User: The target is eukaryotic translation initiation factor 5A from chordates. What kind of site does it present to this minibinder?

Target sequence: MSDALEADFGSGDEAGAKPTYTAQASSLRQNGHVMLKDRPCKITEITTTTEGKHGHSKVTIVGVDIFTGDEYEDVVPSTQNLDVPNVSRKDYRLTNIEDGFLHLMDYGLMDCGDMKADLKVPGGDLGNEIQSRFDNGVEFMTVTVLSACGEEKAIAIKKIA

Starting binder sequence: SYAADIRRIKRKIKVFNDRIDELSRNKDRSEAEEKERLELIQAAFVLSKYLEWLQEKYAEAQQ

Predicted complex (target, then binder):
Amino acid sequence: MSDALEADFGSGDEAGAKPTYTAQASSLRQNGHVMLKDRPCKITEITTTTEGKHGHSKVTIVGVDIFTGDEYEDVVPSTQNLDVPNVSRKDYRLTNIEDGFLHLMDYGLMDCGDMKADLKVPGGDLGNEIQSRFDNGVEFMTVTVLSACGEEKAIAIKKIA
Amino acid sequence: SYAADIRRIKRKIKVFNDRIDELSRNKDRSEAEEKERLELIQAAFVLSKYLEWLQEKYAEAQQ
């Protein structure tokens, strides 16, 4: 299993809770992450070319904003330092939906954490599915919350067991 | 409303506790039934903590 492909496993990243870390463009890989236009993006395409004079390498990076879905492209020297977002995913227990907000409980082995009640039901098909499953009384749902750079979004729902 | 939510969550906890009791009385529980029992215990715990939060919010709204 490649650790580079498991970025969403990275709670407790090397610099703790820092929003980003620095890496050279040449070290980036498809399905990894990079900041493009100050947005946390998943790399969908990355190409290195040496068409510059004297063998200077350039990296073309295409990424999709992990929250908005917007696509961005940049071309940089392969040795340029870029910011890489620390992206995390956490599962919460869905306890209620109230006024368009998810009520999520962070629970652990020793105690439940505080209520998270400030996250909106996402738009589109996922939001409709979350609301539908909740309304139909499907028991014990978890919601996966994507976090990066101070932003959060519900990205999945699943039944427990 | 908080009052409606409190009533609904209390009902869910009761349903879970009733099923937990039913499973606990079956000494010949399968491995799957024991897993269900433990998951229900944890779920009831989480809902009871959510109920405490709701009751606090309801009490605050009465002021």
């Amino acid at each position: 299993m490649s650790d580079a492909l498991e970025a969403d496993f990275g709670s407790g990243d090397e610099a703790g809770a820092k929003p980003t870390y620095t890496a050279q463009a040449s070290s980036l890989r498809q399905n990894g992450h990079v900041m493009l236009k100050d947005r946390p993006c998943k790399i969908t395409e990355i190409t290195t070319t040496t068409e510059g004079k004297h063998g200077h390498s350039k990296v073309t990076i295409v990424g999709v904003d992990i929250f908005t879905g917007d696509e961005y492209e940049d071309v940089v020297p392969s040795t340029q330092n870029l910011d890489v977002p620390n992206v995390s995913r956490k599962d919460y227990r869905l306890t209620n939906i109230e006024d368009g907000f998810l009520h999520l409980m962070d629970y652990g082995l020793m105690d439940c954490g505080d209520m998270k009640a400030d996250l909106k039901v996402p738009g589109g098909d996922l939001g409709n599915e979350i609301q539908s499953r909740f309304d139909n009384g499907v028991e014990f749902m978890t919601v996966t919350v994507l976090s990066a750079c101070g932003e959060e979004k519900a990205i999945a729902i699943k039944k427990i067991a | 409303s908080y009052a409606a939510d409190i009533r609904r969550i209390k009902r869910k906890i009761k349903v879970f506790n009733d099923r937990i009791d039913e499973l606990s009385r079956n000494k010949d529980r399968s491995e799957a039934e024991e897993k269900e029992r433990l998951e229900l215990i944890q779920a009831a715990f989480v809902l009871s903590k959510y109920l405490e939060w709701l009751q606090e919010k309801y009490a605050e709204a009465q002021q």

Model: The site is mostly β-strand surface, mixing aromatic side chains and methionines with polar and charged groups. Two binder helices lie against it. All structures here are computed, and every verdict on binding comes from a predicted score for the interface, not from a measurement. Residues numbered 93 and above are the target's; the lower numbers are the binder's.

User: In helix 1, the binder's K12 forms a salt bridge with the target's E139. What does K12Y do?

Model: The design is far inferior by the score, so the start remains the parent sequence. Y12 only grazes G137, and a new contact between R8 and F134 does not compensate. This position may suit a flexible, positive side chain better than a neutral ring.

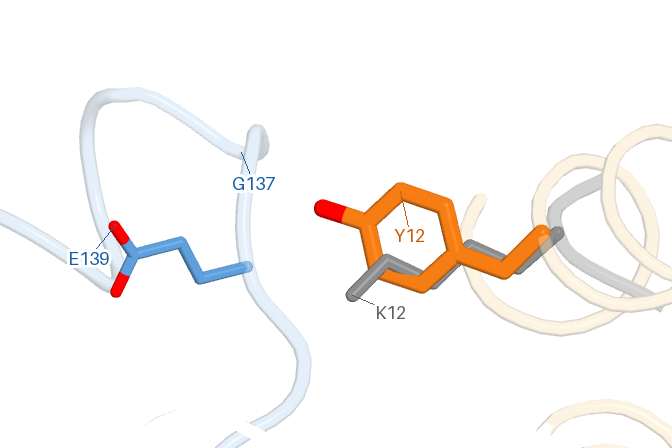
K12Y near G137 and E139, with the old side chain gray, the new one orange and target residues blue. Here and below, any dashes link polar atoms that lie close in one sampled model; only those that persist from model to model count as bonds in the text.

User: In helix 2, A43 rests on F140, while W53 lies against H103, M115 and A117. How does A43Y+W53T fare?

Model: By the score it is far inferior, and no reliable binding arrangement emerges. Tyrosine may crowd F140, or threonine may cover too little of tryptophan's patch, but the two effects cannot be separated.

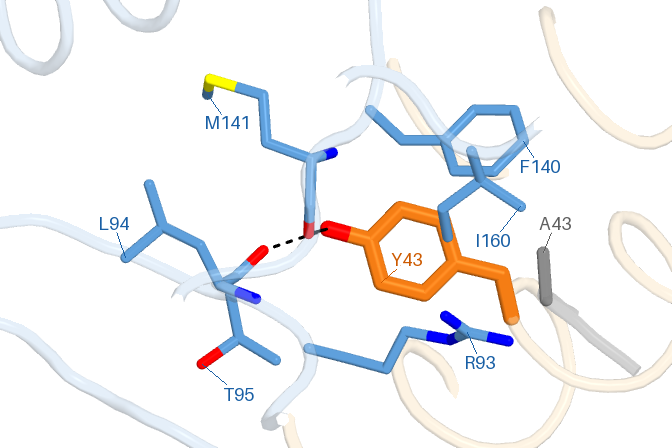
A43Y among the target's R93, T95, F140 and I160.

User: Y50 packs against T95, N96, H103 and M115, hydrogen bonding to N96 and H103. What about Y50G?

Model: It scores as far inferior to the parent sequence, and the binder's placement becomes uncertain. Glycine removes both ring and hydroxyl and also favors helices poorly, so packing, hydrogen bonding and helix stability could all suffer.

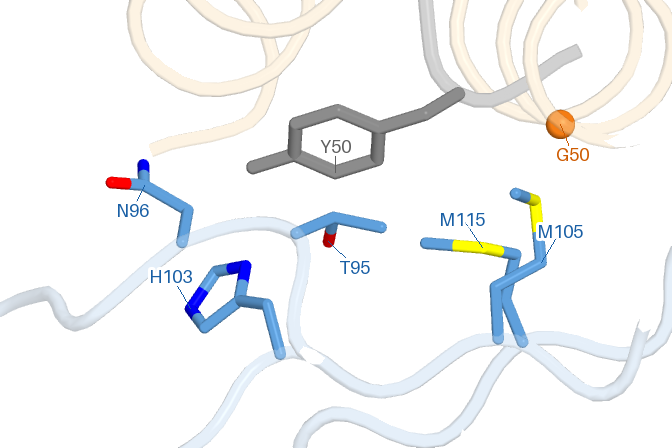
Y50G beside the target's T95, N96, H103 and M115.

User: D5 hydrogen bonds to N96 and sits near the similarly charged E98, while L40 touches F140. What happens with D5S+L40W?

Model: This design is superior by the score and becomes the parent sequence. S5 hydrogen bonds to N96 and E98, and W40 meets A161. Elsewhere, S1 gains a backbone hydrogen bond with E98, Q42 bonds to R93, and F45 reaches Y107. Relieved charge repulsion and new packing could both contribute, though this pair cannot divide the credit.

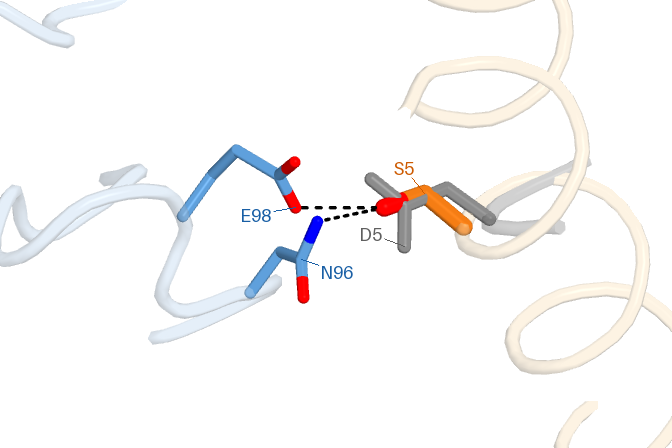
D5S next to the target's N96 and E98.

User: R8 hydrogen bonds to N96. How does R8F compare?

Model: The two are about level by the score, so R8 stays. F8 leans on F134, F16 shifts from F140 to E139, and W40 moves from A161 to F140. The new packing may roughly offset what is lost.

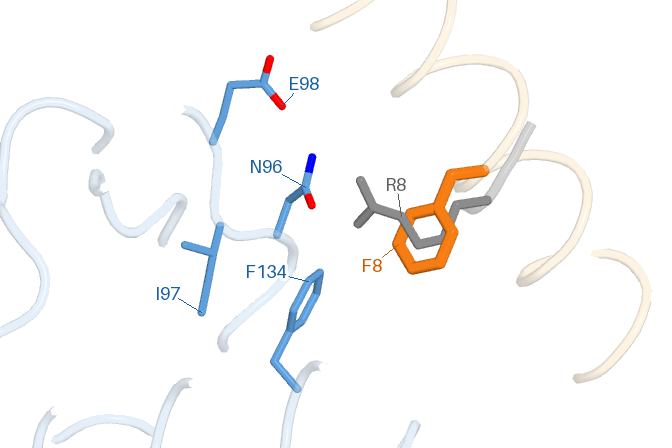
R8F with the target's N96, E98 and F134.

User: V46 sits against R93, M105, Y107 and F140, and Y50 has its packing and its bonds to N96 and H103. What comes of V46M+Y50I?

Model: The result is far inferior by the score, with no dependable model of the complex. Isoleucine cannot supply tyrosine's flat ring or hydroxyl, a plausible cause, although methionine may also be responsible.

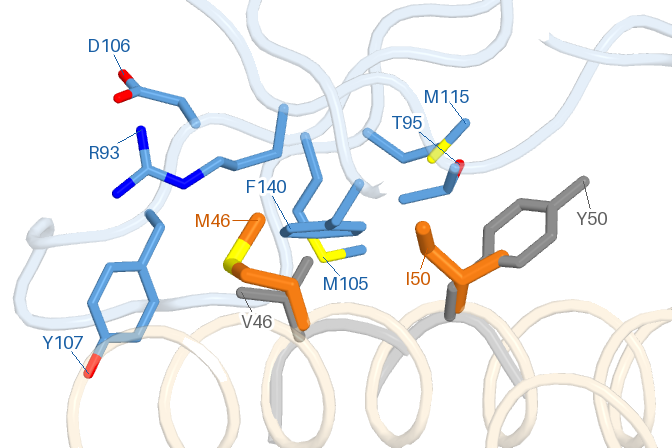
V46M+Y50I laid onto the parent's pose, near the target's R93, T95, M105, Y107, M115 and F140.

User: And V46M+Y50L, starting from those same contacts?

Model: It too is far inferior by the score, and its position on the target is unresolved. Leucine suits helices better than isoleucine, which hints that helix preference alone is not the issue. Both designs carry V46M, however, so neither isolates position 50.

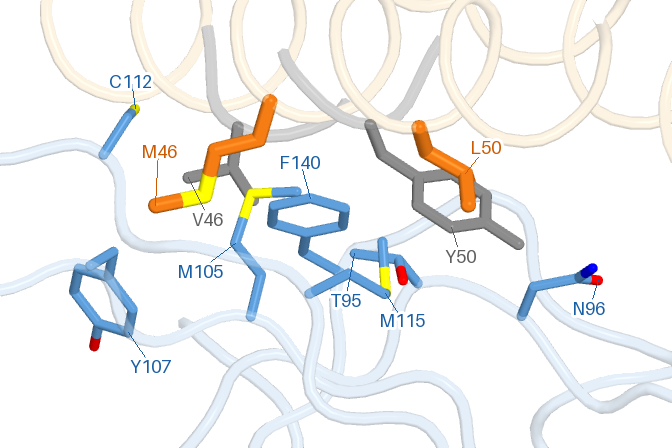
V46M+Y50L amid the target's T95, N96, M105, Y107 and M115.

User: Q42 hydrogen bonds to R93 and lies against Y107. What does Q42E give?

Model: A design that is superior by the score, and the new parent sequence. E42 forms a salt bridge with R93 and keeps Y107, while V46 and K49 pick up C112. Glutamate has glutamine's reach, and its complementary charge probably helps in this setting.

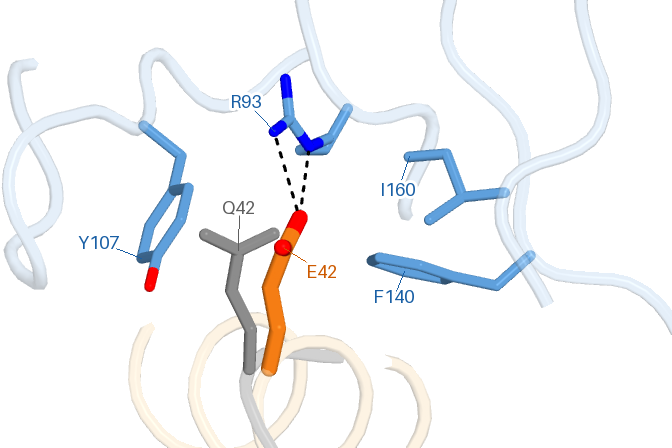
Q42E beside the target's R93, Y107 and F140.

User: With E42 now pairing with R93 and touching Y107, what about E42S?

Model: That is inferior by the score, so E42 stays. Serine scarcely reaches R93, F45 and V46 both lose Y107, and W40 loses A161. It seems too short to support this part of the interface.

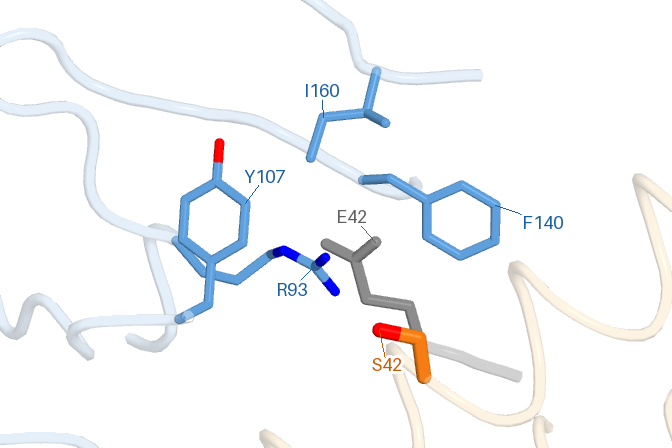
E42S near the target's R93, Y107 and F140.

User: V46 now contacts R93, M105, Y107, C112 and F140. How does V46F do?

Model: The score is essentially unchanged, and valine is kept. F46 trades C112 for D106 and M110, while F45 and K49 also swap C112 for M110. The region appears to accommodate a ring by rearranging, without net benefit.

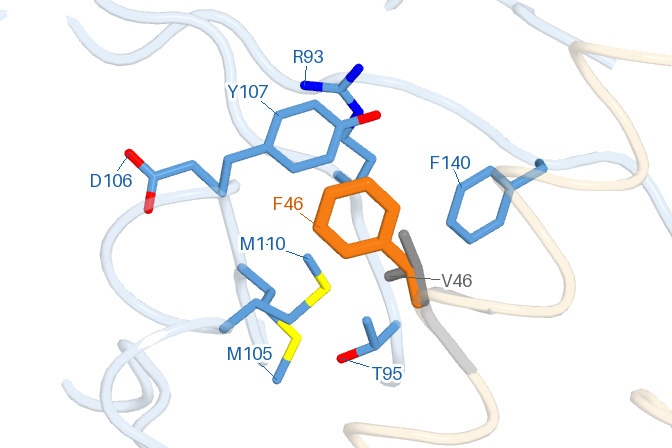
V46F among the target's R93, M105, D106, Y107, M110 and F140.

User: S5 hydrogen bonds to E98, and A43 rests on F140. What is the effect of S5Y+A43V?

Model: Against the parent sequence, it is far inferior by the score. Y5 touches E98 without the hydrogen bond. V43 still meets F140, but E39 loses I160 and V46 loses C112. The missing bond, extra bulk at 43, or both could explain it.

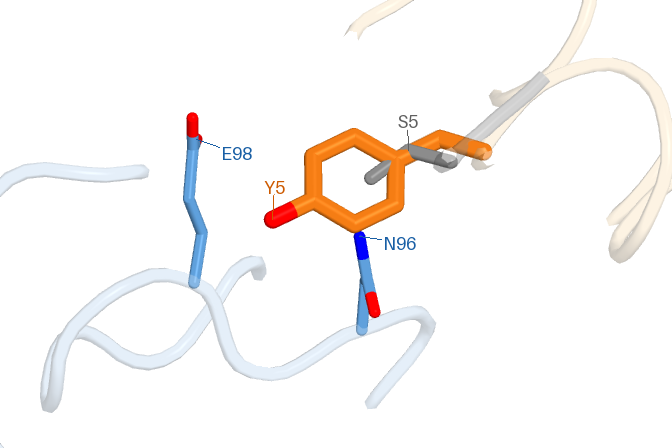
S5Y by the target's N96 and E98.

User: S5T+Y50Q changes that same E98 partner and the tyrosine bonded to N96 and H103. Where does it land?

Model: Far inferior by the score, without a trustworthy bound structure. Glutamine can hydrogen bond but lacks an aromatic face. Losing Y50 is the likelier cause given the earlier replacements, though S5T is not tested alone.

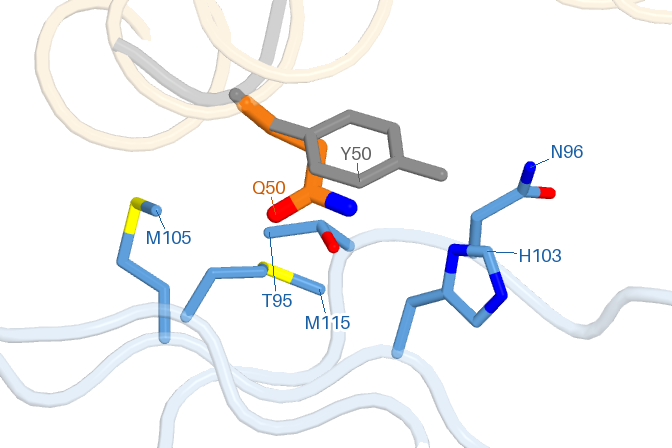
Y50Q laid onto the parent's pose, beside the target's T95, N96, H103 and M115.

User: What about A43I alone, at the alanine facing F140?

Model: The score marks it as far inferior. I43 keeps the F140 contact, but V46 loses its own, and E39 loses I160. A larger, branched side chain probably props the helix away from the target.

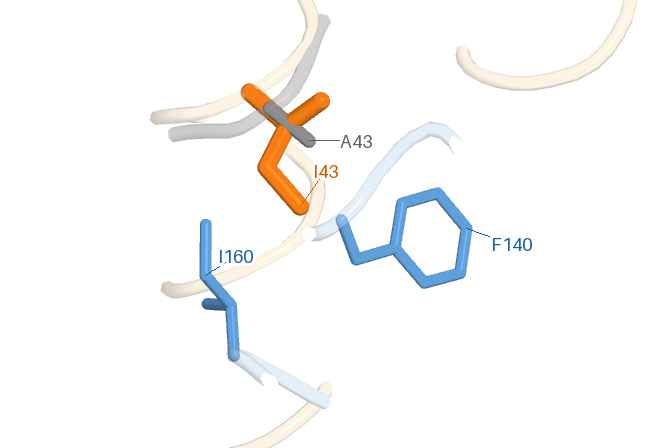
A43I with the target's F140 and I160.

User: L47 touches T95. What does L47F do?

Model: It is superior by the score and is carried into the parent sequence. F47 spans T95 and F140, while E42 gains contact with F140 and R8 hydrogen bonds to N96. The ring plausibly fills space beside the target's phenylalanine that leucine leaves open.

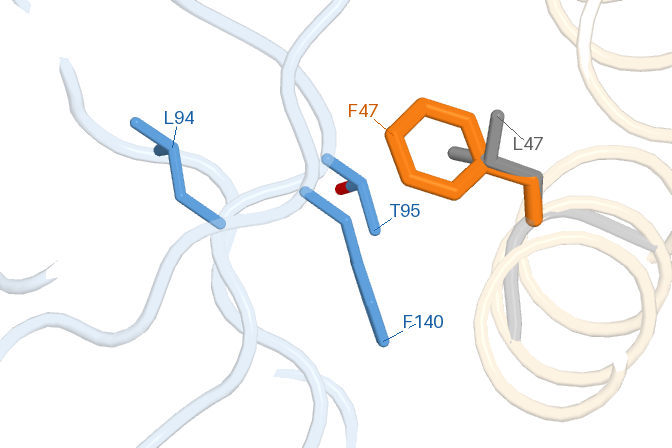
L47F near the target's L94, T95 and F140.

User: In this parent sequence, K12 lies against V138. How does K12R compare?

Model: It roughly ties by the score, so lysine remains. R12 contacts F134 and V138 and bonds to the F134 backbone, but R8 loses a salt bridge with E98. Either long, positive side chain seems acceptable, with gains and losses perhaps cancelling.

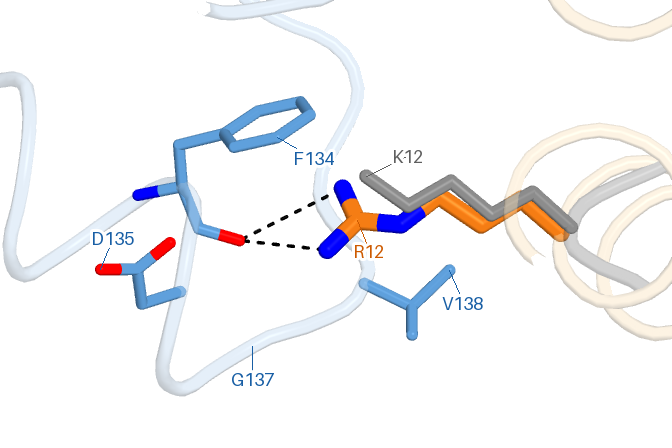
K12R beside the target's F134, G137 and V138.

User: W40 packs against A161. What happens on reverting it with W40L?

Model: The reversion is inferior by the score, and W40 stays. Leucine only brushes A161, and R19 loses its hydrogen bond to the V138 backbone. This single mutation shows that tryptophan contributes here, probably through its greater reach.

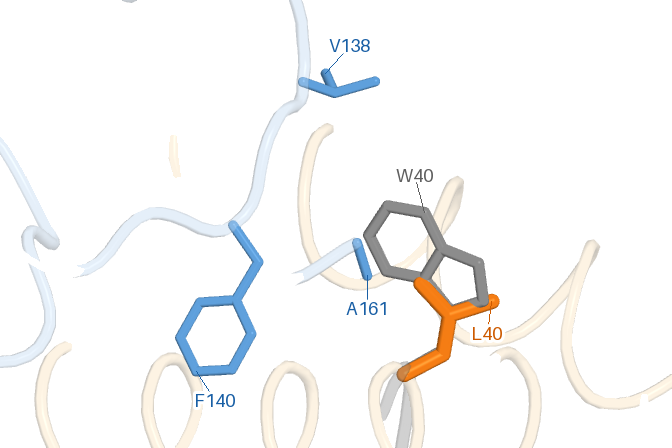
W40L with the target's V138, F140 and A161.

User: E42 has its salt bridge to R93 and touches Y107 and F140. What about the reversion E42Q?

Model: It is comparable by the score, leaving the parent sequence unchanged. Q42 hydrogen bonds to R93 and retains both aromatic contacts. Length and a polar tip appear sufficient now. The contacts do not explain why the charge helps in the earlier design but not here.

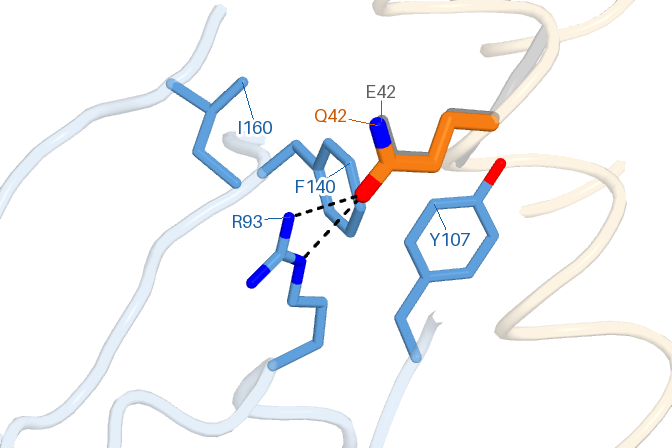
E42Q next to the target's R93, Y107 and F140.

User: A43 still sits on F140. How does A43S fare?

Model: By the score it is inferior, so alanine is retained. S43 keeps F140 and adds a hydrogen bond to R93, yet K12, V15 and F16 all lose V138. A hydroxyl may be poorly suited to this snug spot, even with a bonding partner.

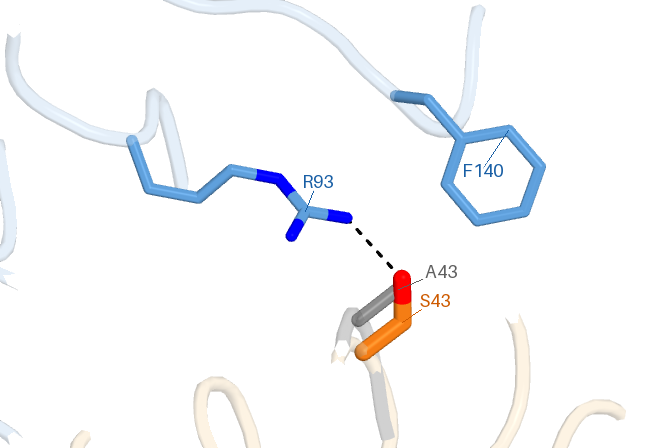
A43S beside the target's R93 and F140.

User: Which design is best overall?

Model: The one carrying D5S+L40W+Q42E+L47F. It is far superior to the start by the score, and its interface is predicted with confidence.

Its sequence: SYAASIRRIKRKIKVFNDRIDELSRNKDRSEAEEKERLEWIEAAFVFSKYLEWLQEKYAEAQQ

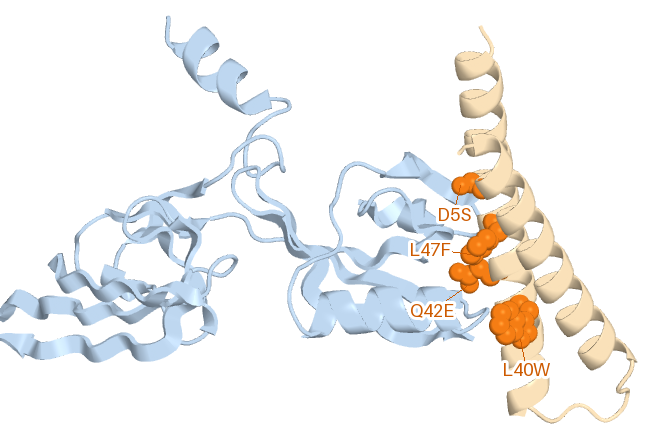
The whole final complex, with the target pale blue, the binder pale orange and side chains that differ from the start as orange spheres.

User: What does this target want from a binder?

Model: The predictions favor a helix 2 that fits closely around the target's F140, with small alanine at 43, phenylalanine at 47, and valine or phenylalanine at 46. They favor tyrosine at 50, packing while bonding to N96 and H103, and tryptophan at 40 reaching A161. Position 42 suits glutamate or glutamine, both long enough to engage R93. W53 covers H103 and M115, though its contribution is not isolated.

On helix 1, the favored design has serine at 5 near E98. Lysine or arginine serves at 12, and position 8 tolerates arginine or phenylalanine. For predicted binding, avoid replacing Y50, adding bulk or polarity at 43, shortening 40 or 42, or putting tyrosine at 12.